The target is the Mce-associated membrane protein from Streptomyces, possibly a single domain of it.

Target sequence: MPDAPLPNGGAPATTSLSSAPTPRSSTPWTGPASNADQDLPSDVAKVATAFTLAFVQHDARAGGDRSFATAGVRAAKFASGELAKALPQERPGQAAPWAALRAEQAVTTAEITSVVVPDGAPPPTATSALVRVAYTLTTTPVAGAPRKERDHLALRLEPTPDGWRVTALPWS

Starting nanobody, numbered sequentially along the chain: QVQLQESGGGLVQPGGSLRLSCAASGTTSDLLFMGWYRQAPGKERELVASIVGEDDIYYAESVEGRFTISRDNVKNTLYLQMNSLKPEDTAMYYCRDKIDQSWGQGTQVTVSS

Predicted complex (target, then binder):
């Protein structure tokens, strides 16, 4: 493709040239040619990624995490408000999933596969961002084959004096 | 052990209503990060409705306007009011605590004429 990317998104991806000119004429494909992933600020994407990795990764080997909530302690660093208070708490509902990981001395690791504005969500503003983080989660037991699952989180982020922070998990 | 108990499912005709309940013992979050999910036979589990923060509520497009999620912090119970039920709402419905990433056992909803 010889064309440089252009901010205006005119015709069929055309040309190395300027393209700020006239309103484009209609074409058969005037349907949605979305570039929504290009609207997400880098700061927001970095915090969303860091939160997601911290939230979903566990190390249940001997000498690793002390409990399921250890991941929440790490994730709380990227959160604020009620979510940041809740994440570090040990909760009775965590006992069974933690025991399952401990039984295998498993490590869960995540590979981020996309970080975008969710379909149908408003674009980010100076005060709020909705972000969908998709990832592949690998559970690696000490013995046996790793298991892979695809999943995602939906996050709301808001600015604080220390930067953007996750404040909610709207549909995760 | 299991800290979430769903109830309120049943058989109902199209257009009918049901209210699901999720008793959530042991949580300290005041039900702020809870959600309802459903799974129809042969399909993946999907989010139906979720509470995030004090007044922040999300609904799946397929149920918006028909379903209402709510909470009662005195009874420590999450609710899903389901109105105008359709056959496609037939599924096992689950309550989830998003912080724990844990699931209840589910309650069956069947919408059939």
């Amino acid at each position: 493709m010889p064309d440089a990317p252009l901010p205006n998104g005119g015709a069929p991806a055309t040309t190395s040239l300027s393209s700020a000119p006239t309103p484009r004429s209609s074409t058969p494909w005037t349907g949605p040619a979305s570039n929504a992933d290009q609207d997400l600020p880098s700061d927001v994407a970095k915090v969303a990624t860091a939160f997601t990795l911290a939230f979903v990764q566990h190390d249940a080997r001997a000498g690793g995490d002390r409990s399921f909530a250890t991941a929440g302690v790490r994730a709380a660093k990227f959160a604020s408000g009620e979510l940041a208070k809740a994440l570090p708490q040990e909760r009775p509902g965590q006992a069974a999933p933690w025991a399952a990981l401990r039984a295998e001395q498993a490590v869960t690791t995540a590979e981020i596969t996309s970080v975008v504005v969710p379909d149908g969500a408003p674009p980010p503003t100076a005060t709020s961002a909705l972000v969908r983080v998709a990832y592949t989660l690998t559970t690696t037991p000490v013995a046996g084959a790793p298991r892979k699952e695809r999943d995602h989180l939906a996050l709301r982020l808001e600015p604080t004096p220390d930067g953007w922070r996750v404040t909610a998990l709207p549909w995760s | 052990q299991v800290q979430l108990q769903e109830s309120g499912g049943g058989l109902v005709q199209p257009g009918g209503s049901l209210r699901l309940s999720c008793a959530a013992s042991g949580t300290t979050s005041d039900l702020l990060f809870m959600g309802w999910y459903r799974q129809a036979p042969g399909k993946e589990r999907e989010l139906v409705a979720s509470i995030v923060g004090e007044d922040d509520i999300y609904y799946a497009e397929s149920v918006e306007g028909r379903f209402t999620i709510s909470r009662d912090n005195v009874k420590n119970t999450l609710y899903l009011q389901m109105n105008s039920l359709k056959p496609e709402d037939t599924a096992m419905y689950y309550c989830r605590d998003k912080i724990d990433q844990s699931w209840g056992q589910g309650t069956q909803v069947t919408v059939s004429s």

Nothing here is measured in a lab: structures and outcomes alike are computer predictions.

What happens when the binder's CDR3 takes I99V and Q101V together? The calculation disfavors the pair. In the starting design, I99 rests against target R91 and Q101 against target F55, while the variant has no reliable pose. Valine may be too short to keep these contacts, though the round cannot say which change matters.

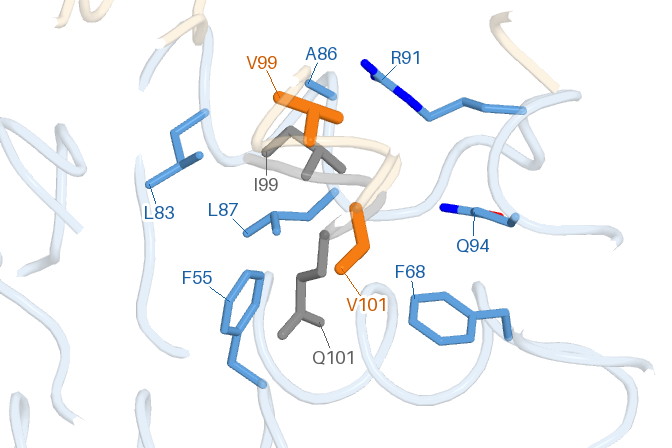
I99V and Q101V on the earlier pose near target F55 and R91, with old side chains gray, new ones orange and target residues blue. In every panel, a dashed line is a polar contact in that particular model; a bond that most other predictions lack is treated as absent in the text.

How does the binder respond to F33Y in CDR1? This change is disfavored. F33 lies against E82, L83 and A86 on a target helix, and with tyrosine the complex cannot be placed with confidence. The added hydroxyl may lack room or a hydrogen-bonding partner on this partly nonpolar patch.

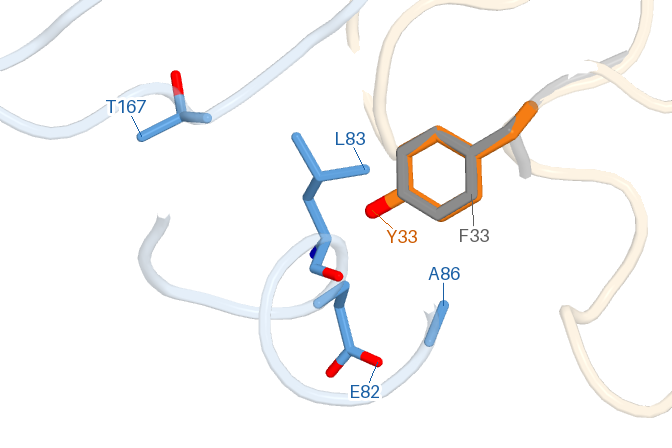
F33Y on the earlier pose, beside target E82, L83 and A86.

What does V52Q do in CDR2? The calculation strongly favors it. Valine sits against target A168 and P170, whereas glutamine keeps the A168 contact and hydrogen-bonds to the backbone of target L169. Reaching that backbone plausibly helps, although the pose also shifts and binder D100 loses its packing and salt bridge with target R91. This variant becomes the parent sequence, the base for further changes.

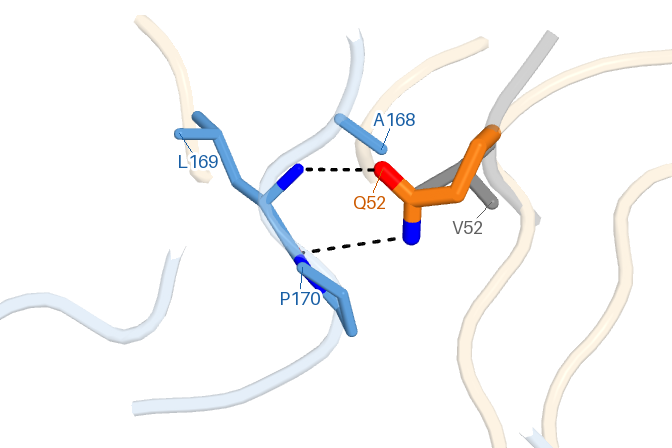
V52Q beside target A168, L169 and P170, with the old binder laid onto the new pose.

Suppose D56S and Y58K in CDR2 are combined with I99V: what follows? The combination is heavily disfavored. In the parent sequence, D56 forms a salt bridge with target R156, Y58 leans on target W171, and I99 contacts target L87 and R91. The variant yields no dependable pose. A negative charge, an aromatic ring and some hydrophobic bulk all go at once, so the loss cannot be assigned to one change.

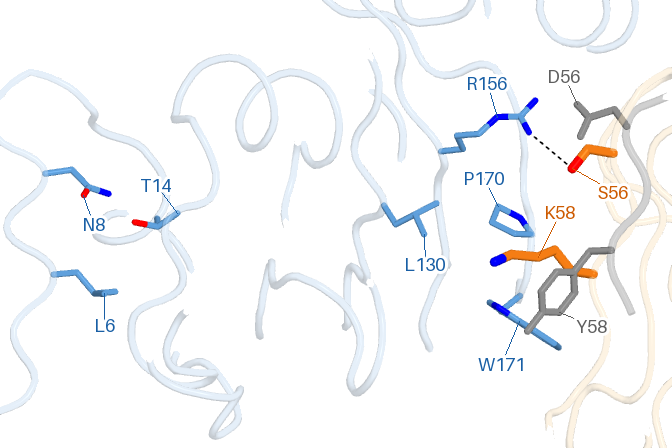
Y58K and D56S, with target R156, P170 and W171.

And D56Y on its own? It is strongly disfavored by the calculation. The aspartate pairs with target R156, but with tyrosine no convincing pose emerges. A bulky neutral ring cannot make that salt bridge and may also crowd the site, so either charge or size could be responsible.

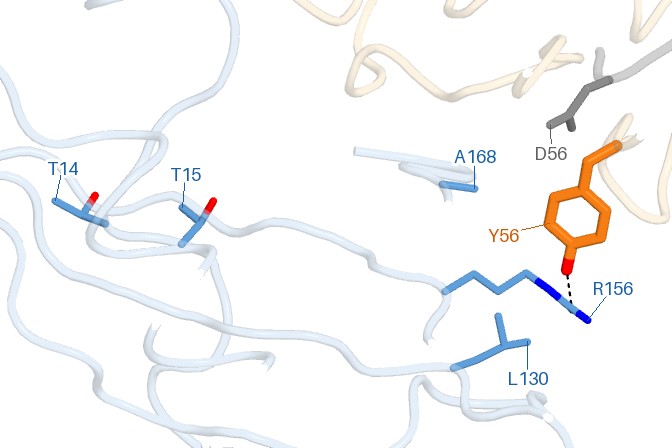
D56Y near target T14, T15 and R156.

What comes of E54S, also in CDR2? This one is favored. E54 has no consistent contact with the target, while S54, in a shifted pose, hydrogen-bonds to target E82 through both backbone and side chain. Binder Q52 also gains packing against target L169. A small hydroxyl probably suits an acidic neighbor better than a second negative charge does. E54S joins the parent sequence.

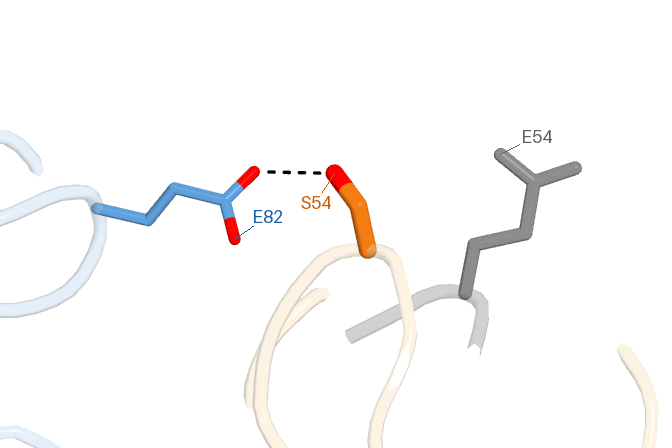
E54S beside target E82, with the old binder laid onto the new pose.

How do Y58L in CDR2 and K98H in CDR3 fare together? The calculation favors them. Y58 hydrogen-bonds to target R156 and lies against P170 and W171, of which leucine keeps only P170. K98 hydrogen-bonds to the backbone of target L169 and P170; histidine keeps the L169 bond and packs against that residue too.

As the pose adjusts, binder Q1 meets target A96, binder R96 hydrogen-bonds to target S172, and binder I99 reaches target L83. The gain may lie in this overall fit, and neither change can claim it alone. Both are carried forward.

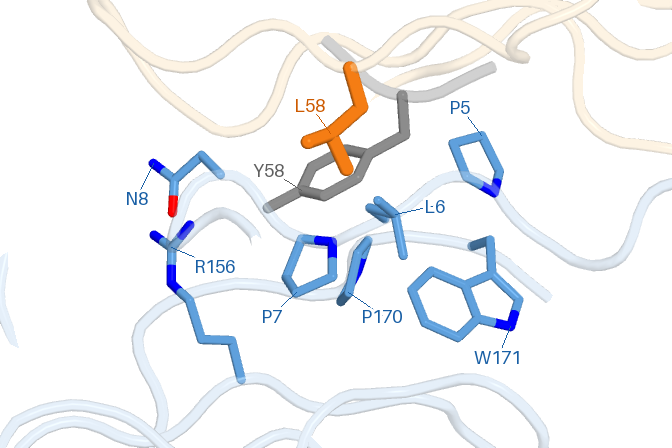
Y58L near target R156, P170 and W171.

What about L32Q in CDR1? The calculation is indifferent. Leucine only grazes target E82, and glutamine, after a shift in pose, only grazes E82 and A86. So little contact may explain why a polar side chain does about as well as a nonpolar one. The parent sequence keeps L32.

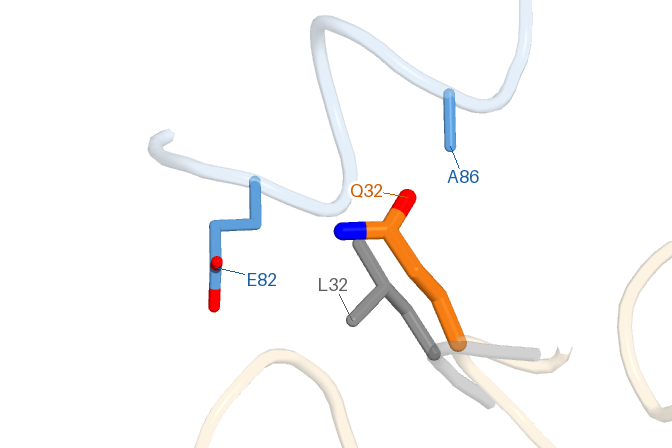
L32Q beside target E82 and A86.

Where does G26R in CDR1 lead when paired with D56N? The pair is neither favored nor disfavored. Glycine and arginine alike just brush target P92. N56 gives up the salt bridge and keeps only a faint contact with target R156, while the pose moves and binder Q1 leaves target A96. The contacts do not explain why losing the bridge costs nothing here. Neither change is kept.

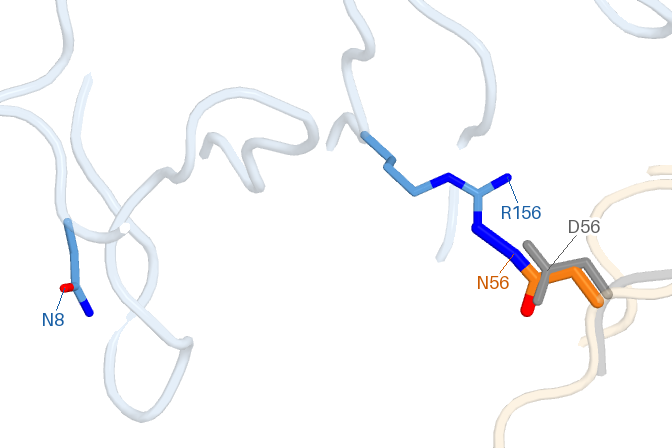
D56N near target N8 and R156.

What if CDR2 takes S50A and D56R? The calculation disfavors this variant. S50 hydrogen-bonds to the backbone of target P170, which alanine, lacking the hydroxyl, hardly contacts. R56 finds a salt bridge with target E158 but presses against R156, placing like charges where opposite ones had paired. The pose shifts, and binder Q1 and R96 lose their contacts with target A96 and S172. Repulsion and the missing hydrogen bonds could each contribute.

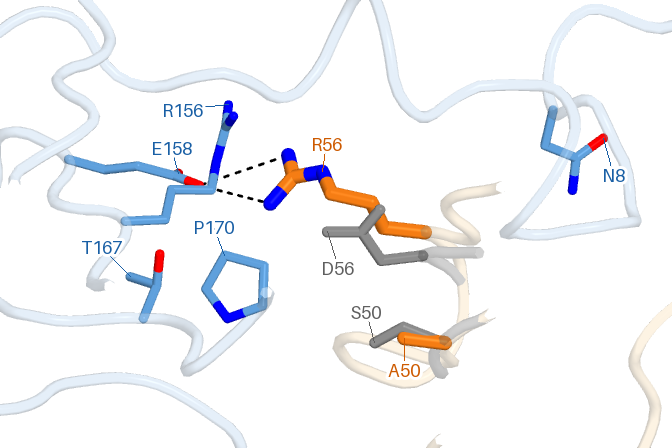
D56R and S50A, with target R156, E158 and P170.

What is the effect of I99S alone? It is sharply disfavored. I99 now nestles among target L83, A86, L87 and R91, and the serine variant has no trustworthy pose. A small polar side chain presumably cannot cover this largely hydrophobic patch. Too little bulk would also fit the two disfavored variants containing I99V, though both carried other changes.

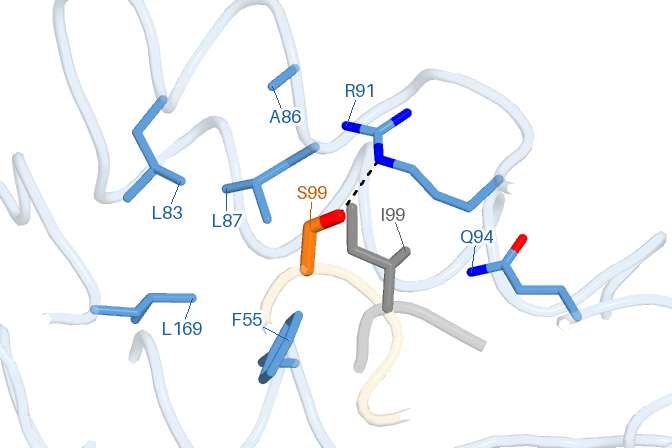
I99S among target L83, A86, L87 and R91.

Does S29T in CDR1 make a difference? The calculation shows no real preference. Serine hydrogen-bonds to target Q89, whereas threonine merely skims target R91, and in the shifted pose binder I99 loses target A86. The bond to Q89 therefore seems dispensable. S29 stays.

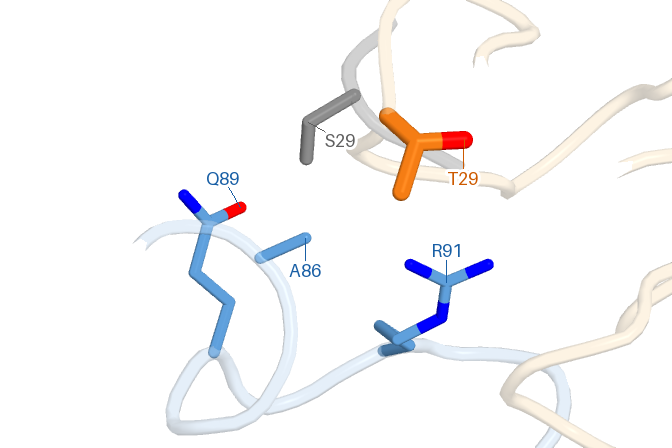
S29T near target A86, Q89 and R91.

How is D97S in CDR3 received? It comes out about level with the parent sequence. The salt bridge from D97 to target R91 dwindles to a slight touch, the pose moves, and binder S54 loses both hydrogen bonds to target E82. These losses would suggest a cost, so the contacts leave the outcome unexplained. D97 remains.

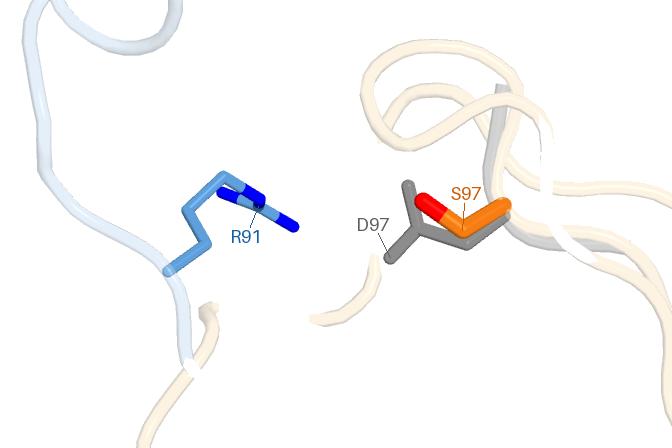
D97S beside target R91, with the old binder laid onto the new pose.

What happens with Q52V and Y59N in CDR2 plus D100S in CDR3? The trio is favored by the calculation. Q52 lies along target A168, L169 and P170 and bonds to the L169 backbone, while the restored valine contacts only P170. Y59 has no lasting contact, but N59 makes a backbone-to-backbone hydrogen bond with target T15. D100, by now salt-bridged to target R91 again, also packs against R91 and G93 and hydrogen-bonds to Q94. Serine instead bonds to the backbone of target P92 and rests on Q94.

With the shift in pose, binder L32 gains a backbone hydrogen bond to target R91 and binder F33 reaches target A168, while binder Q1 leaves target A96. The new backbone bonds may outweigh the losses, but no change is isolated, and valine itself need not be an improvement on glutamine. All three enter the parent sequence.

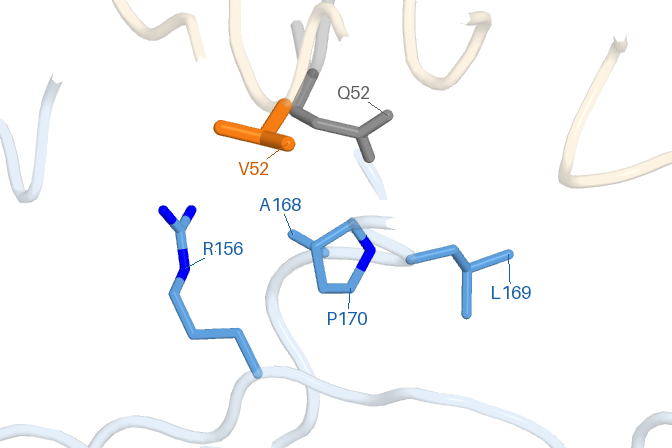
Q52V beside target A168, L169 and P170.

How does D56N fare by itself in this parent sequence? The calculation strongly disfavors it. The salt bridge to target R156 disappears, and the binder adopts a different pose in which N56 hydrogen-bonds to target D65. The charge seems to help hold this design in place. Because D56N was tolerated alongside G26R in an earlier parent sequence, its cost apparently depends on the rest of the binder.

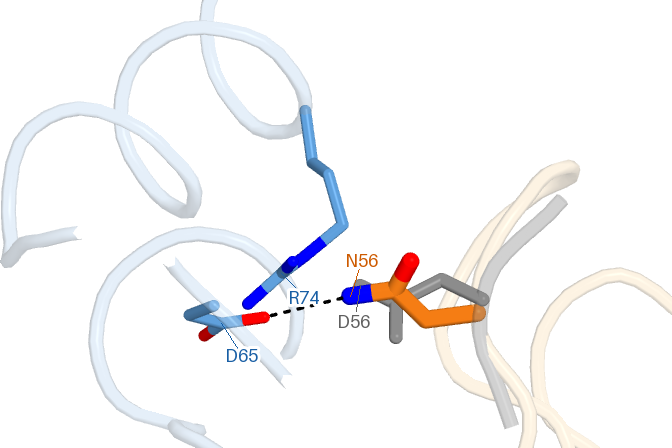
D56N with target D65 and R74, the old binder laid onto the new pose.

What do S54R in CDR2 and S100F and S102T in CDR3 bring? Together they are disfavored. R54 trades serine's hydrogen bonds to target E82 for a salt bridge. F100 packs against target R91 and Q94 but lacks the bond to the P92 backbone, and T102 does not sustain serine's contact with target G93. The pose shifts, costing binder L32 its backbone bond to target R91 and binder E61 its contact with target S18. Larger side chains may disturb a close fit, though their separate effects are unknown.

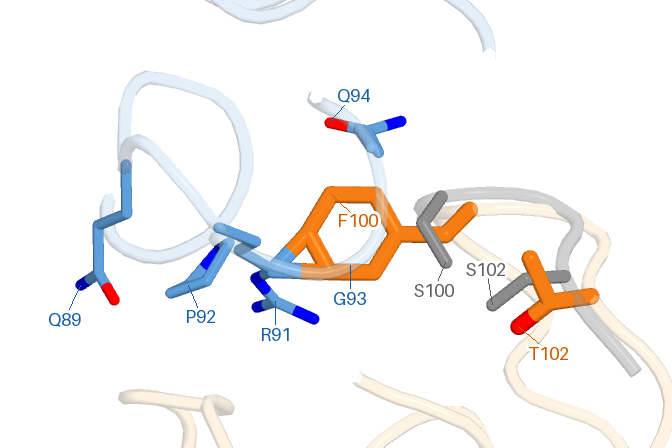
S100F and S102T near target R91, P92, G93 and Q94.

And L58P combined with I99N? This pair is heavily disfavored. L58 lies against target S16, L17 and W171, and I99 against target L83, A86, L87 and R91; the variant has no credible pose. Proline may distort the CDR2 backbone, and polar asparagine probably suits the hydrophobic patch poorly, as serine seemed to. Either could account for the result.

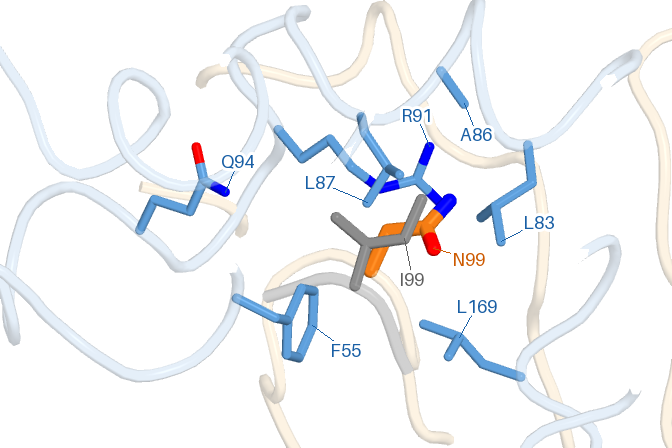
I99N on the earlier pose, among target L83, A86, L87 and R91.

Which design stands best overall? It is the parent sequence formed by Q52V, Y59N and D100S, which the calculation strongly favors over the start and models with a confident interface. Its net changes are E54S, Y58L, Y59N, K98H and D100S, with position 52 back at valine.

Final sequence: QVQLQESGGGLVQPGGSLRLSCAASGTTSDLLFMGWYRQAPGKERELVASIVGSDDILNAESVEGRFTISRDNVKNTLYLQMNSLKPEDTAMYYCRDHISQSWGQGTQVTVSS

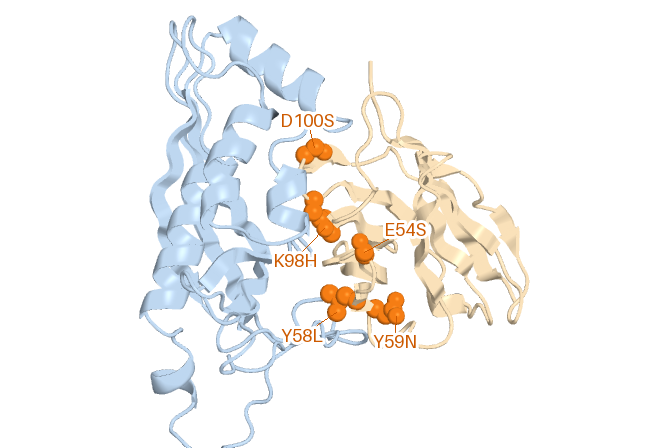
The whole final complex, with the target pale blue, the binder pale orange and side chains that differ from the start as orange spheres.

What, then, does this target want from a binder? The predictions favor hydrophobic cover for the target helix bearing L83, A86 and L87, supplied by binder I99 and F33. They favor aspartate at binder 56 opposite target R156, and a small hydroxyl at binder 54 beside target E82. These preferences have the support of single changes.

The favored design also follows the target's C-terminal stretch, with binder H98, S50 and Y37 bonding to the backbone of L169, P170 and S172, and binder L47 and L58 covering W171. Binder N59 bonds to the backbone of target T15 and binder S100 to that of target P92, although their individual worth is untested. Binder 52 appears in favored designs as both glutamine and valine, and positions 29, 32 and 97 each tolerate the one substitution tried.

The predictions argue against a small or polar residue at binder 99, tyrosine at 33, and a neutral or positive residue at 56, despite one tolerated case. They also counsel caution with proline or lysine at 58 and extra bulk at 54, 100 and 102, each seen only in disfavored combinations.